# A nanobody against a Devosia gene transfer agent family protein

The starting design was a 124-residue nanobody whose loops lay across a mostly helical face of its target, a gene transfer agent family protein from Devosia. All structures and binding outcomes here were computed, not measured.

Target: MHNAFFGDRERDFSLTPHLIPELEKLTGKEIAAIIEGTRRMGYAEMVHAVRLGLIGAGAHPQEAAELVQTYVEAHPLGELHLLALNILTDLWTGTSEGVTDEVAA

Starting nanobody: QVQLVESGGGLVQAGGSLRLSCAASGRLSRNYVVGWFRQAPGKEREFVAAILLLWDVAYYADSVKGRFTISRDNAKNTVYLQMNSLKPEDTAVYYCAAGRLSSTVTPEEDYDYWGQGTQVTVSS

Folding the sequences together gives this model.
Amino acid sequence: MHNAFFGDRERDFSLTPHLIPELEKLTGKEIAAIIEGTRRMGYAEMVHAVRLGLIGAGAHPQEAAELVQTYVEAHPLGELHLLALNILTDLWTGTSEGVTDEVAA
Amino acid sequence: QVQLVESGGGLVQAGGSLRLSCAASGRLSRNYVVGWFRQAPGKEREFVAAILLLWDVAYYADSVKGRFTISRDNAKNTVYLQMNSLKPEDTAVYYCAAGRLSSTVTPEEDYDYWGQGTQVTVSS
Repeated sequence: MHNAFFGDRERDFSLTPHLIPELEKLTGKEIAAIIEGTRRMGYAEMVHAVRLGLIGAGAHPQEAAELVQTYVEAHPLGELHLLALNILTDLWTGTSEGVTDEVAA
Repeated sequence: QVQLVESGGGLVQAGGSLRLSCAASGRLSRNYVVGWFRQAPGKEREFVAAILLLWDVAYYADSVKGRFTISRDNAKNTVYLQMNSLKPEDTAVYYCAAGRLSSTVTPEEDYDYWGQGTQVTVSS
């Protein structure tokens, strides 16, 4: 779960694994392509990842859509990009105890 | 526990180039960000650039976009800041910093480990 100031207050984001099929449906892409698209600042990938992150953390779907629409009109794409990458970081690193994503030196 | 050591600072004429290096003495987790900050005399320390280690994604301050490039080598224990088209306004002590990825990359408080700094002086 990622927490960030979003819109008018601190909000939680949780793109849980059960939302991956919905993300794939919305983008028309498999999860690997969505991840690469997000790294490359793909707009649909970023927007859907953030919106489903809000929904996964408990936001009502219509409220989540409105929050994201307002956000993208008021903020640079770089801020949306960083937020989407934070949400994907939580998904990528998982919740498995004892698993460490080690950075090779 | 990670120690960061900057190198590559020096004196250079305006329009010149320098490459700063930041060597980490331990392994940084892939969910870390490595950033460069700078502090000119009489000014607050300011963000320059950052690279997200997991995603290999870089962010830059507007004042350096197009002139500076942050990167890392294949060994992934050293981060570089290539500084081109240097201006007298770039004169500062440059600091390498590392911290966990968070909702921002520009605030100093996002960074847990700091180097001692390297002086960059750009003469006119």

Numbering runs sequentially along each chain rather than by an antibody scheme. In CDR2, W55 nestled among target I35, R39, L85, L88, T89 and W92, hydrogen bonding to T89 and, through its backbone, to R39. Around it, binder L54 lay against target T89 and W92, while binder L52, V57 and Y59 covered target H81, L82 and L85.

In CDR3, L101 met target N86 and T89, the S102 backbone bonded to target N86, S103 touched target A4, and V105 rested on target L82. From CDR1, R30 reached target D101.

## 1. T104S and D112S

With T104S and D112S on the binder, predicted binding was about level with the baseline, the best design so far. T104 had grazed target L82, whereas the serine settled against target E79. Position 112 made no lasting contact in either form. The starting design remained the baseline.

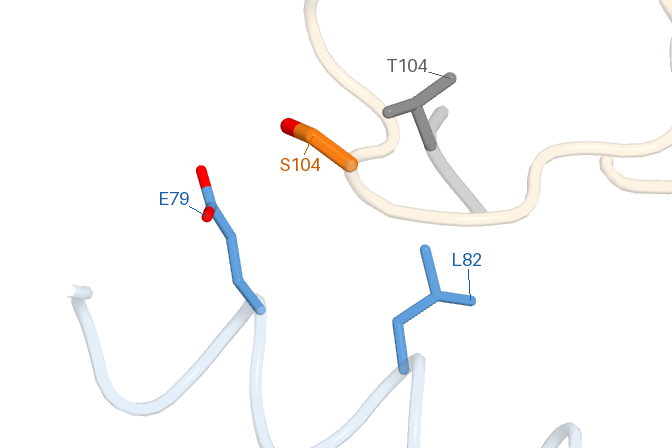
T104S beside target E79 and L82, with the old side chain gray, the new one orange and target residues blue. These views use one predicted model apiece and draw its polar contacts as dashes; the description keeps to bonds found in a majority of the models.

## 2. S29N and W55M

S29N with W55M sent predicted binding downward, and the pair was dropped. Methionine kept the contacts with target R39, L85 and T89 but lost I35, L88, W92 and the hydrogen bond to T89, and the nanobody shifted. Position 29 stayed marginal, so the likelier cause was a slim side chain failing to replace the broad indole ring.

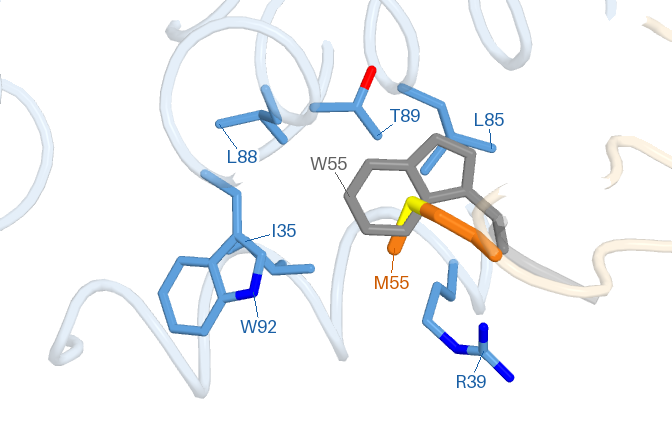
W55M among target I35, R39, L85, L88, T89 and W92.

## 3. T104S

For predicted binding, T104S alone was neutral, and it was not kept. The serine only skimmed target E79 and L82, suggesting that threonine's methyl group mattered little at this edge.

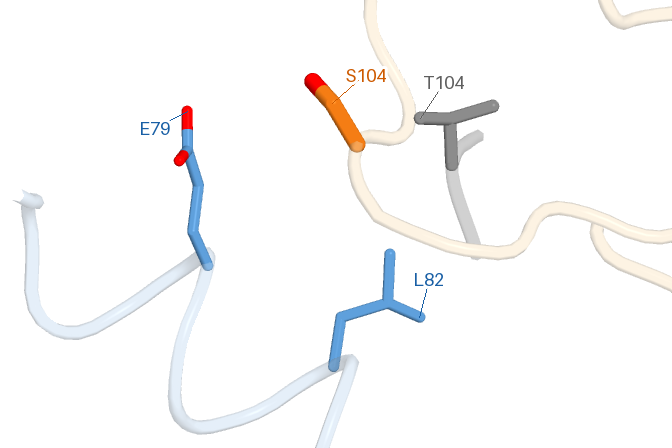
T104S near target E79 and L82.

## 4. S29T, R30Q and L101M

S29T, R30Q and L101M made no real difference to modelled binding, so the baseline stood. Binder Q30 lost arginine's contact with target D101, which position 29 still brushed. Binder M101 retained target N86 and T89 and added L85. A flexible hydrophobic chain seemed acceptable there, although gains and losses could have cancelled.

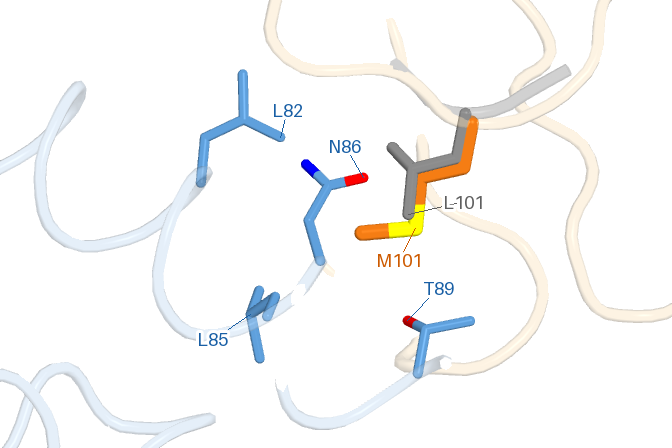
L101M with target L82, L85, N86 and T89.

## 5. L54H, W55S and V57H

Under L54H, W55S and V57H, predicted binding worsened sharply, and the mutant was discarded. It could not be placed reliably, so its contacts were unknown. The original residues had covered target I35, L85, L88 and W92, and more polar replacements probably suited that greasy patch poorly.

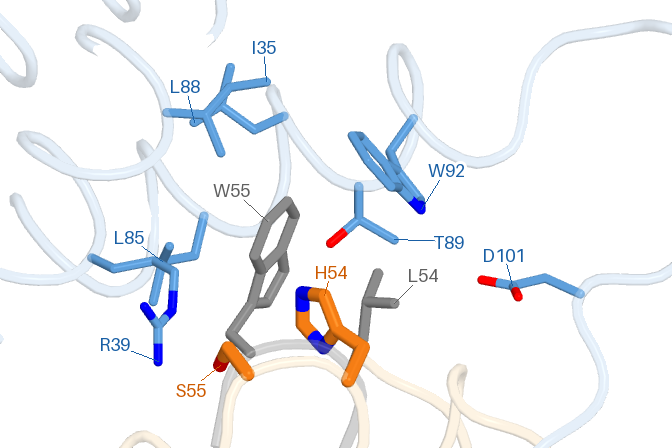
W55S and L54H laid onto the earlier pose, near target I35, R39, L85, T89 and W92.

## 6. R27Y and V57M

With R27Y and V57M, predicted binding fell below the baseline, and neither was retained. R27 had only grazed target E102 and V103, while V57 had sat against target H81 and L85. No dependable pose emerged, so contacts could not explain the decline.

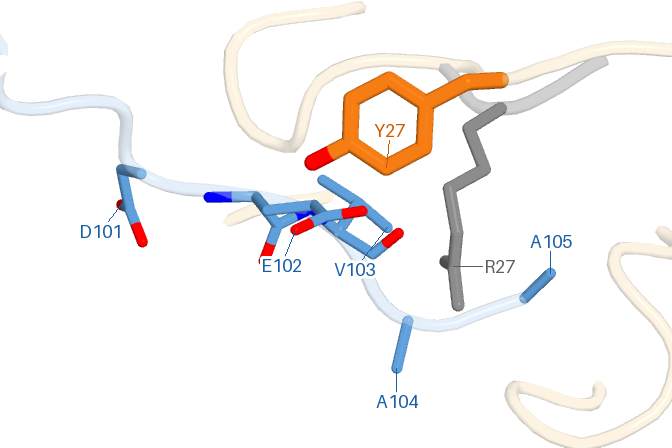
R27Y laid onto the earlier pose, beside target D101 through A105.

## 7. L54R

L54R moved computed binding downward and was rejected. Leucine had touched target T89 and W92, but arginine kept only T89. The nanobody shifted, and its W55 also lost target W92. New backbone hydrogen bonds from CDR3 apparently could not make up for the lost hydrophobic cover on that ring.

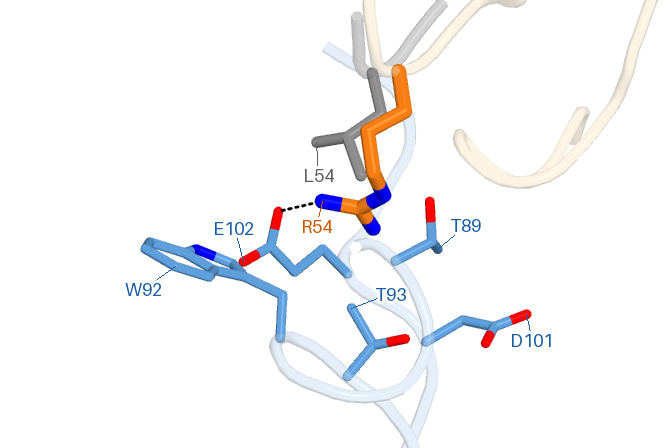
L54R near target T89, W92 and T93.

## 8. S103N and P107T

For predicted binding, S103N with P107T was highly beneficial, and this mutant became the baseline. Serine had simply rested on target A4. Asparagine kept that contact and hydrogen bonded to target H2 and the backbone of N3, while binder V57 gained target R39.

An amide can both donate and accept hydrogen bonds, which suits an exposed strand. Position 107 made no steady contact, so S103N was the likelier contributor, though it was not tested alone.

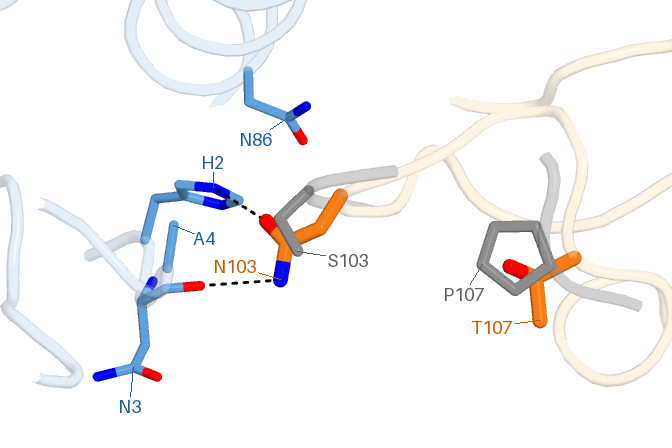
S103N and P107T, with target H2, N3, A4 and N86.

## 9. S29P, R30L and N103D

S29P, R30L and N103D made predicted binding weaker and were set aside. Aspartate, lacking the amide's donor group, lost the hydrogen bonds to target H2 and N3. Proline removed a bond that S29 made to target D101 in this baseline, while binder L30 picked up target V99. Either loss could have mattered.

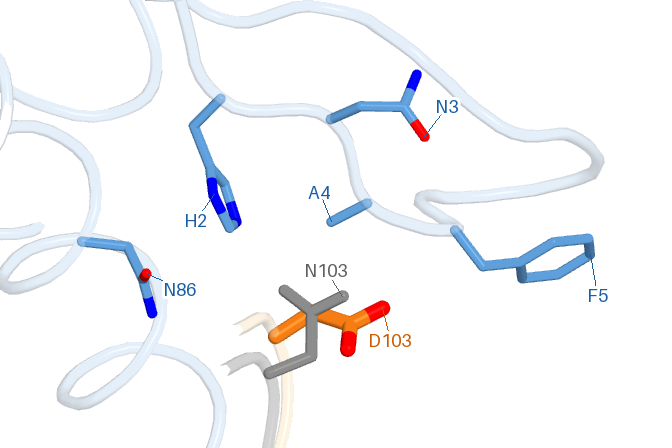
N103D beside target H2, N3, A4, F5 and N86.

## 10. L101F

With L101F, modelled binding worsened greatly, so leucine stayed. The ring kept target N86 but traded T89 for L85, and binder W55 lost target W92. Since methionine had been tolerated in a combined mutant, the trouble was probably the ring's rigid bulk.

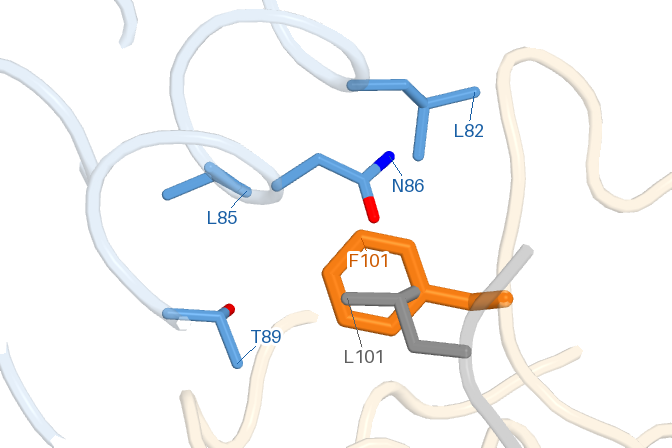
L101F among target L82, L85, N86 and T89.

## 11. Y59L and V105G

Y59L and V105G put predicted binding far below the baseline and were dropped. The tyrosine had hydrogen bonded to target H81 and the L82 backbone, and both original residues had leaned on target L82. Losing the hydroxyl and the valine side chain plausibly loosened this flank, but there was no trustworthy pose to check.

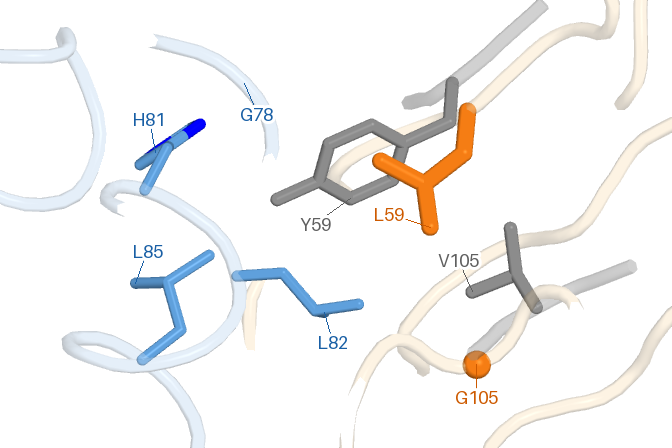
Y59L and V105G with target G78, H81, L82 and L85.

## 12. S29P, T106S and D110E

S29P, T106S and D110E moved predicted binding upward, and all three entered the baseline. Proline exchanged serine's hydrogen bond to target D101 for packing against target V99. Positions 106 and 110 had no stable contacts, and binder W55 lost a bond to the target L85 backbone. Proline may have helped by adding nonpolar contact or stiffening CDR1, but its share was not isolated, and it had also appeared in the weaker ninth mutant.

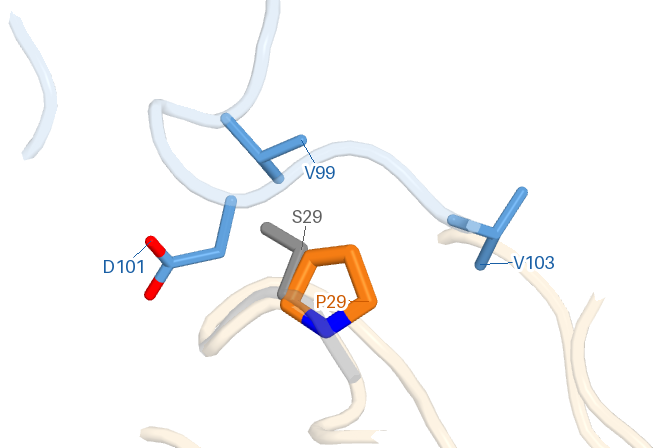
S29P near target V99, D101 and V103.

## 13. S102Q

For computed binding, S102Q was detrimental, and serine stayed. The backbone bond to target N86 survived, but binder V57 lost target H81 and binder L101 lost target T89. The longer side chain gained nothing and may have unsettled the fit elsewhere.

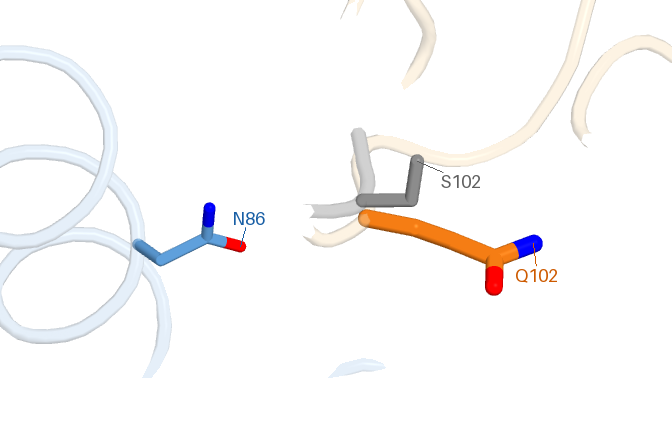
S102Q beside target N86.

## 14. V57L

V57L made predicted binding stronger and joined the baseline. Leucine kept target R39 and L85 while leaving H81, and the binder's D56 backbone gained a hydrogen bond to target R39. Against that, binder L52 and W55 lost packing on target L85 and T89, respectively, and binder Y59 lost its bond to target H81. The loop perhaps sat better against R39, though the contacts alone did not explain the net gain.

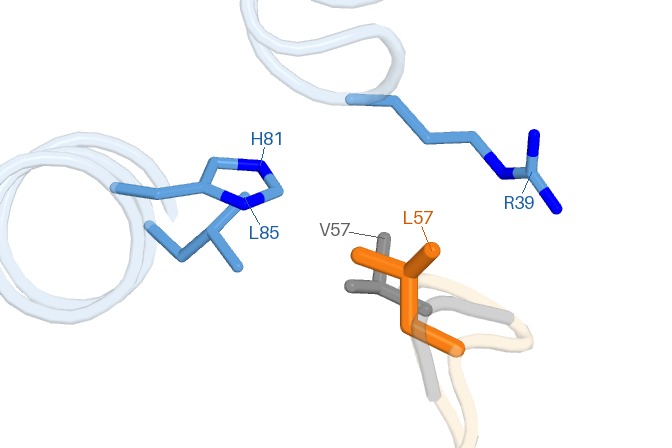
V57L with target R39, H81 and L85.

## 15. N103Y

With N103Y, predicted binding deteriorated badly, so asparagine was kept. Tyrosine gave up target H2, N3 and A4 and merely brushed L82 and N86. Binder P29 and L57 also lost contacts. This single mutation supported the idea that the strand favored a compact hydrogen-bonding partner.

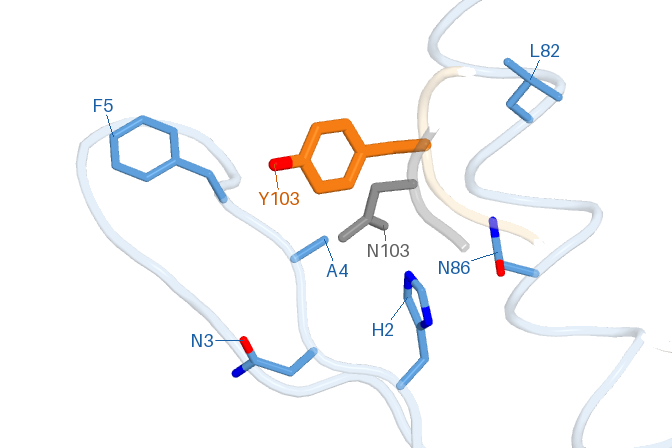
N103Y with target H2, N3, A4, L82 and N86.

## 16. Y32Q, L52E and L57F

Y32Q, L52E and L57F left modelled binding far below the baseline and were discarded. Binder Y32 had lain against target V103, binder L52 near target L82 and L85, and binder L57 against target R39 and L85. A charge beside leucines, an oversized ring or lost tyrosine packing could each have hurt, but no reliable pose was available to distinguish them.

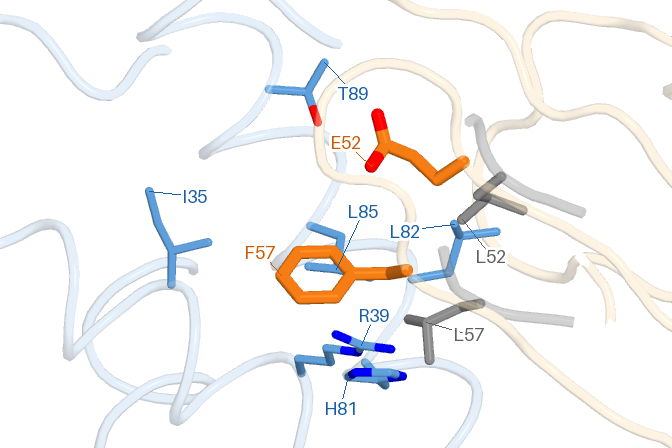
L57F and L52E with target R39, H81, L82 and L85.

## 17. P29L and L57I

P29L with L57I drove predicted binding steeply downward, and the baseline stood. Binder L29 lost proline's contacts with target V99 and V103, while isoleucine still met target R39 and L85. The nanobody shifted, and its N103 lost target A4 and the bond to the N3 backbone. Either mutation might have caused that displacement.

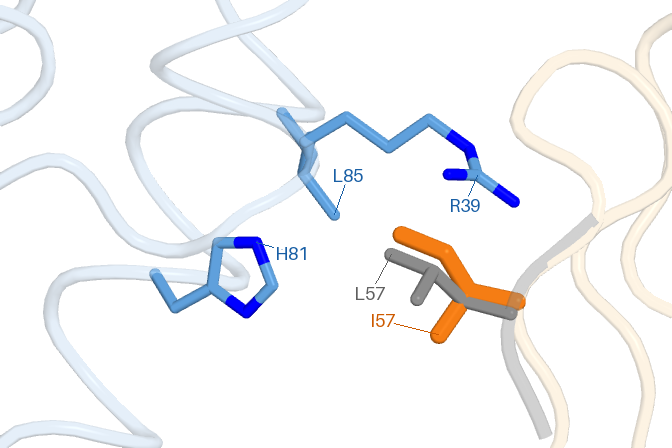
L57I beside target R39, H81 and L85.

## The final design and what the target favors

The best design was the fourteenth mutant, carrying S29P, V57L, S103N, T106S, P107T and D110E. It was predicted to bind far better than the start, with a confidently modelled interface.

Final nanobody: QVQLVESGGGLVQAGGSLRLSCAASGRLPRNYVVGWFRQAPGKEREFVAAILLLWDLAYYADSVKGRFTISRDNAKNTVYLQMNSLKPEDTAVYYCAAGRLSNTVSTEEEYDYWGQGTQVTVSS

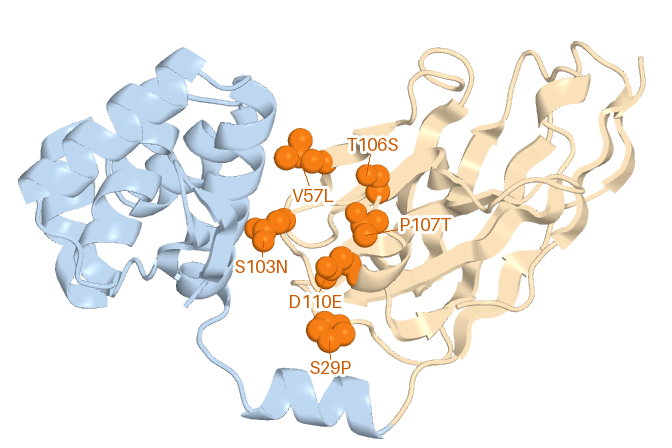
The final complex, with the target pale blue, the binder pale orange and side chains that differ from the start as orange spheres.

The predictions favored a hydrophobic CDR2 over the target's helices, with tryptophan at binder position 55 and leucines at 54 and 57 covering target I35, R39, L85, L88 and W92. In CDR3, they favored leucine or perhaps methionine at 101, a small serine at 102, and asparagine at 103 to hydrogen bond with target H2 and N3. Binder P29 and Y32 supplied packing around target V99 and V103, though neither was tested alone.

The clearest things to avoid were arginine at 54, aromatic bulk at 101 or 103, and glutamine at 102. Combined mutants also argued against shrinking W55, making the hydrophobic CDR2 positions polar, or trimming binder Y59 and V105 together.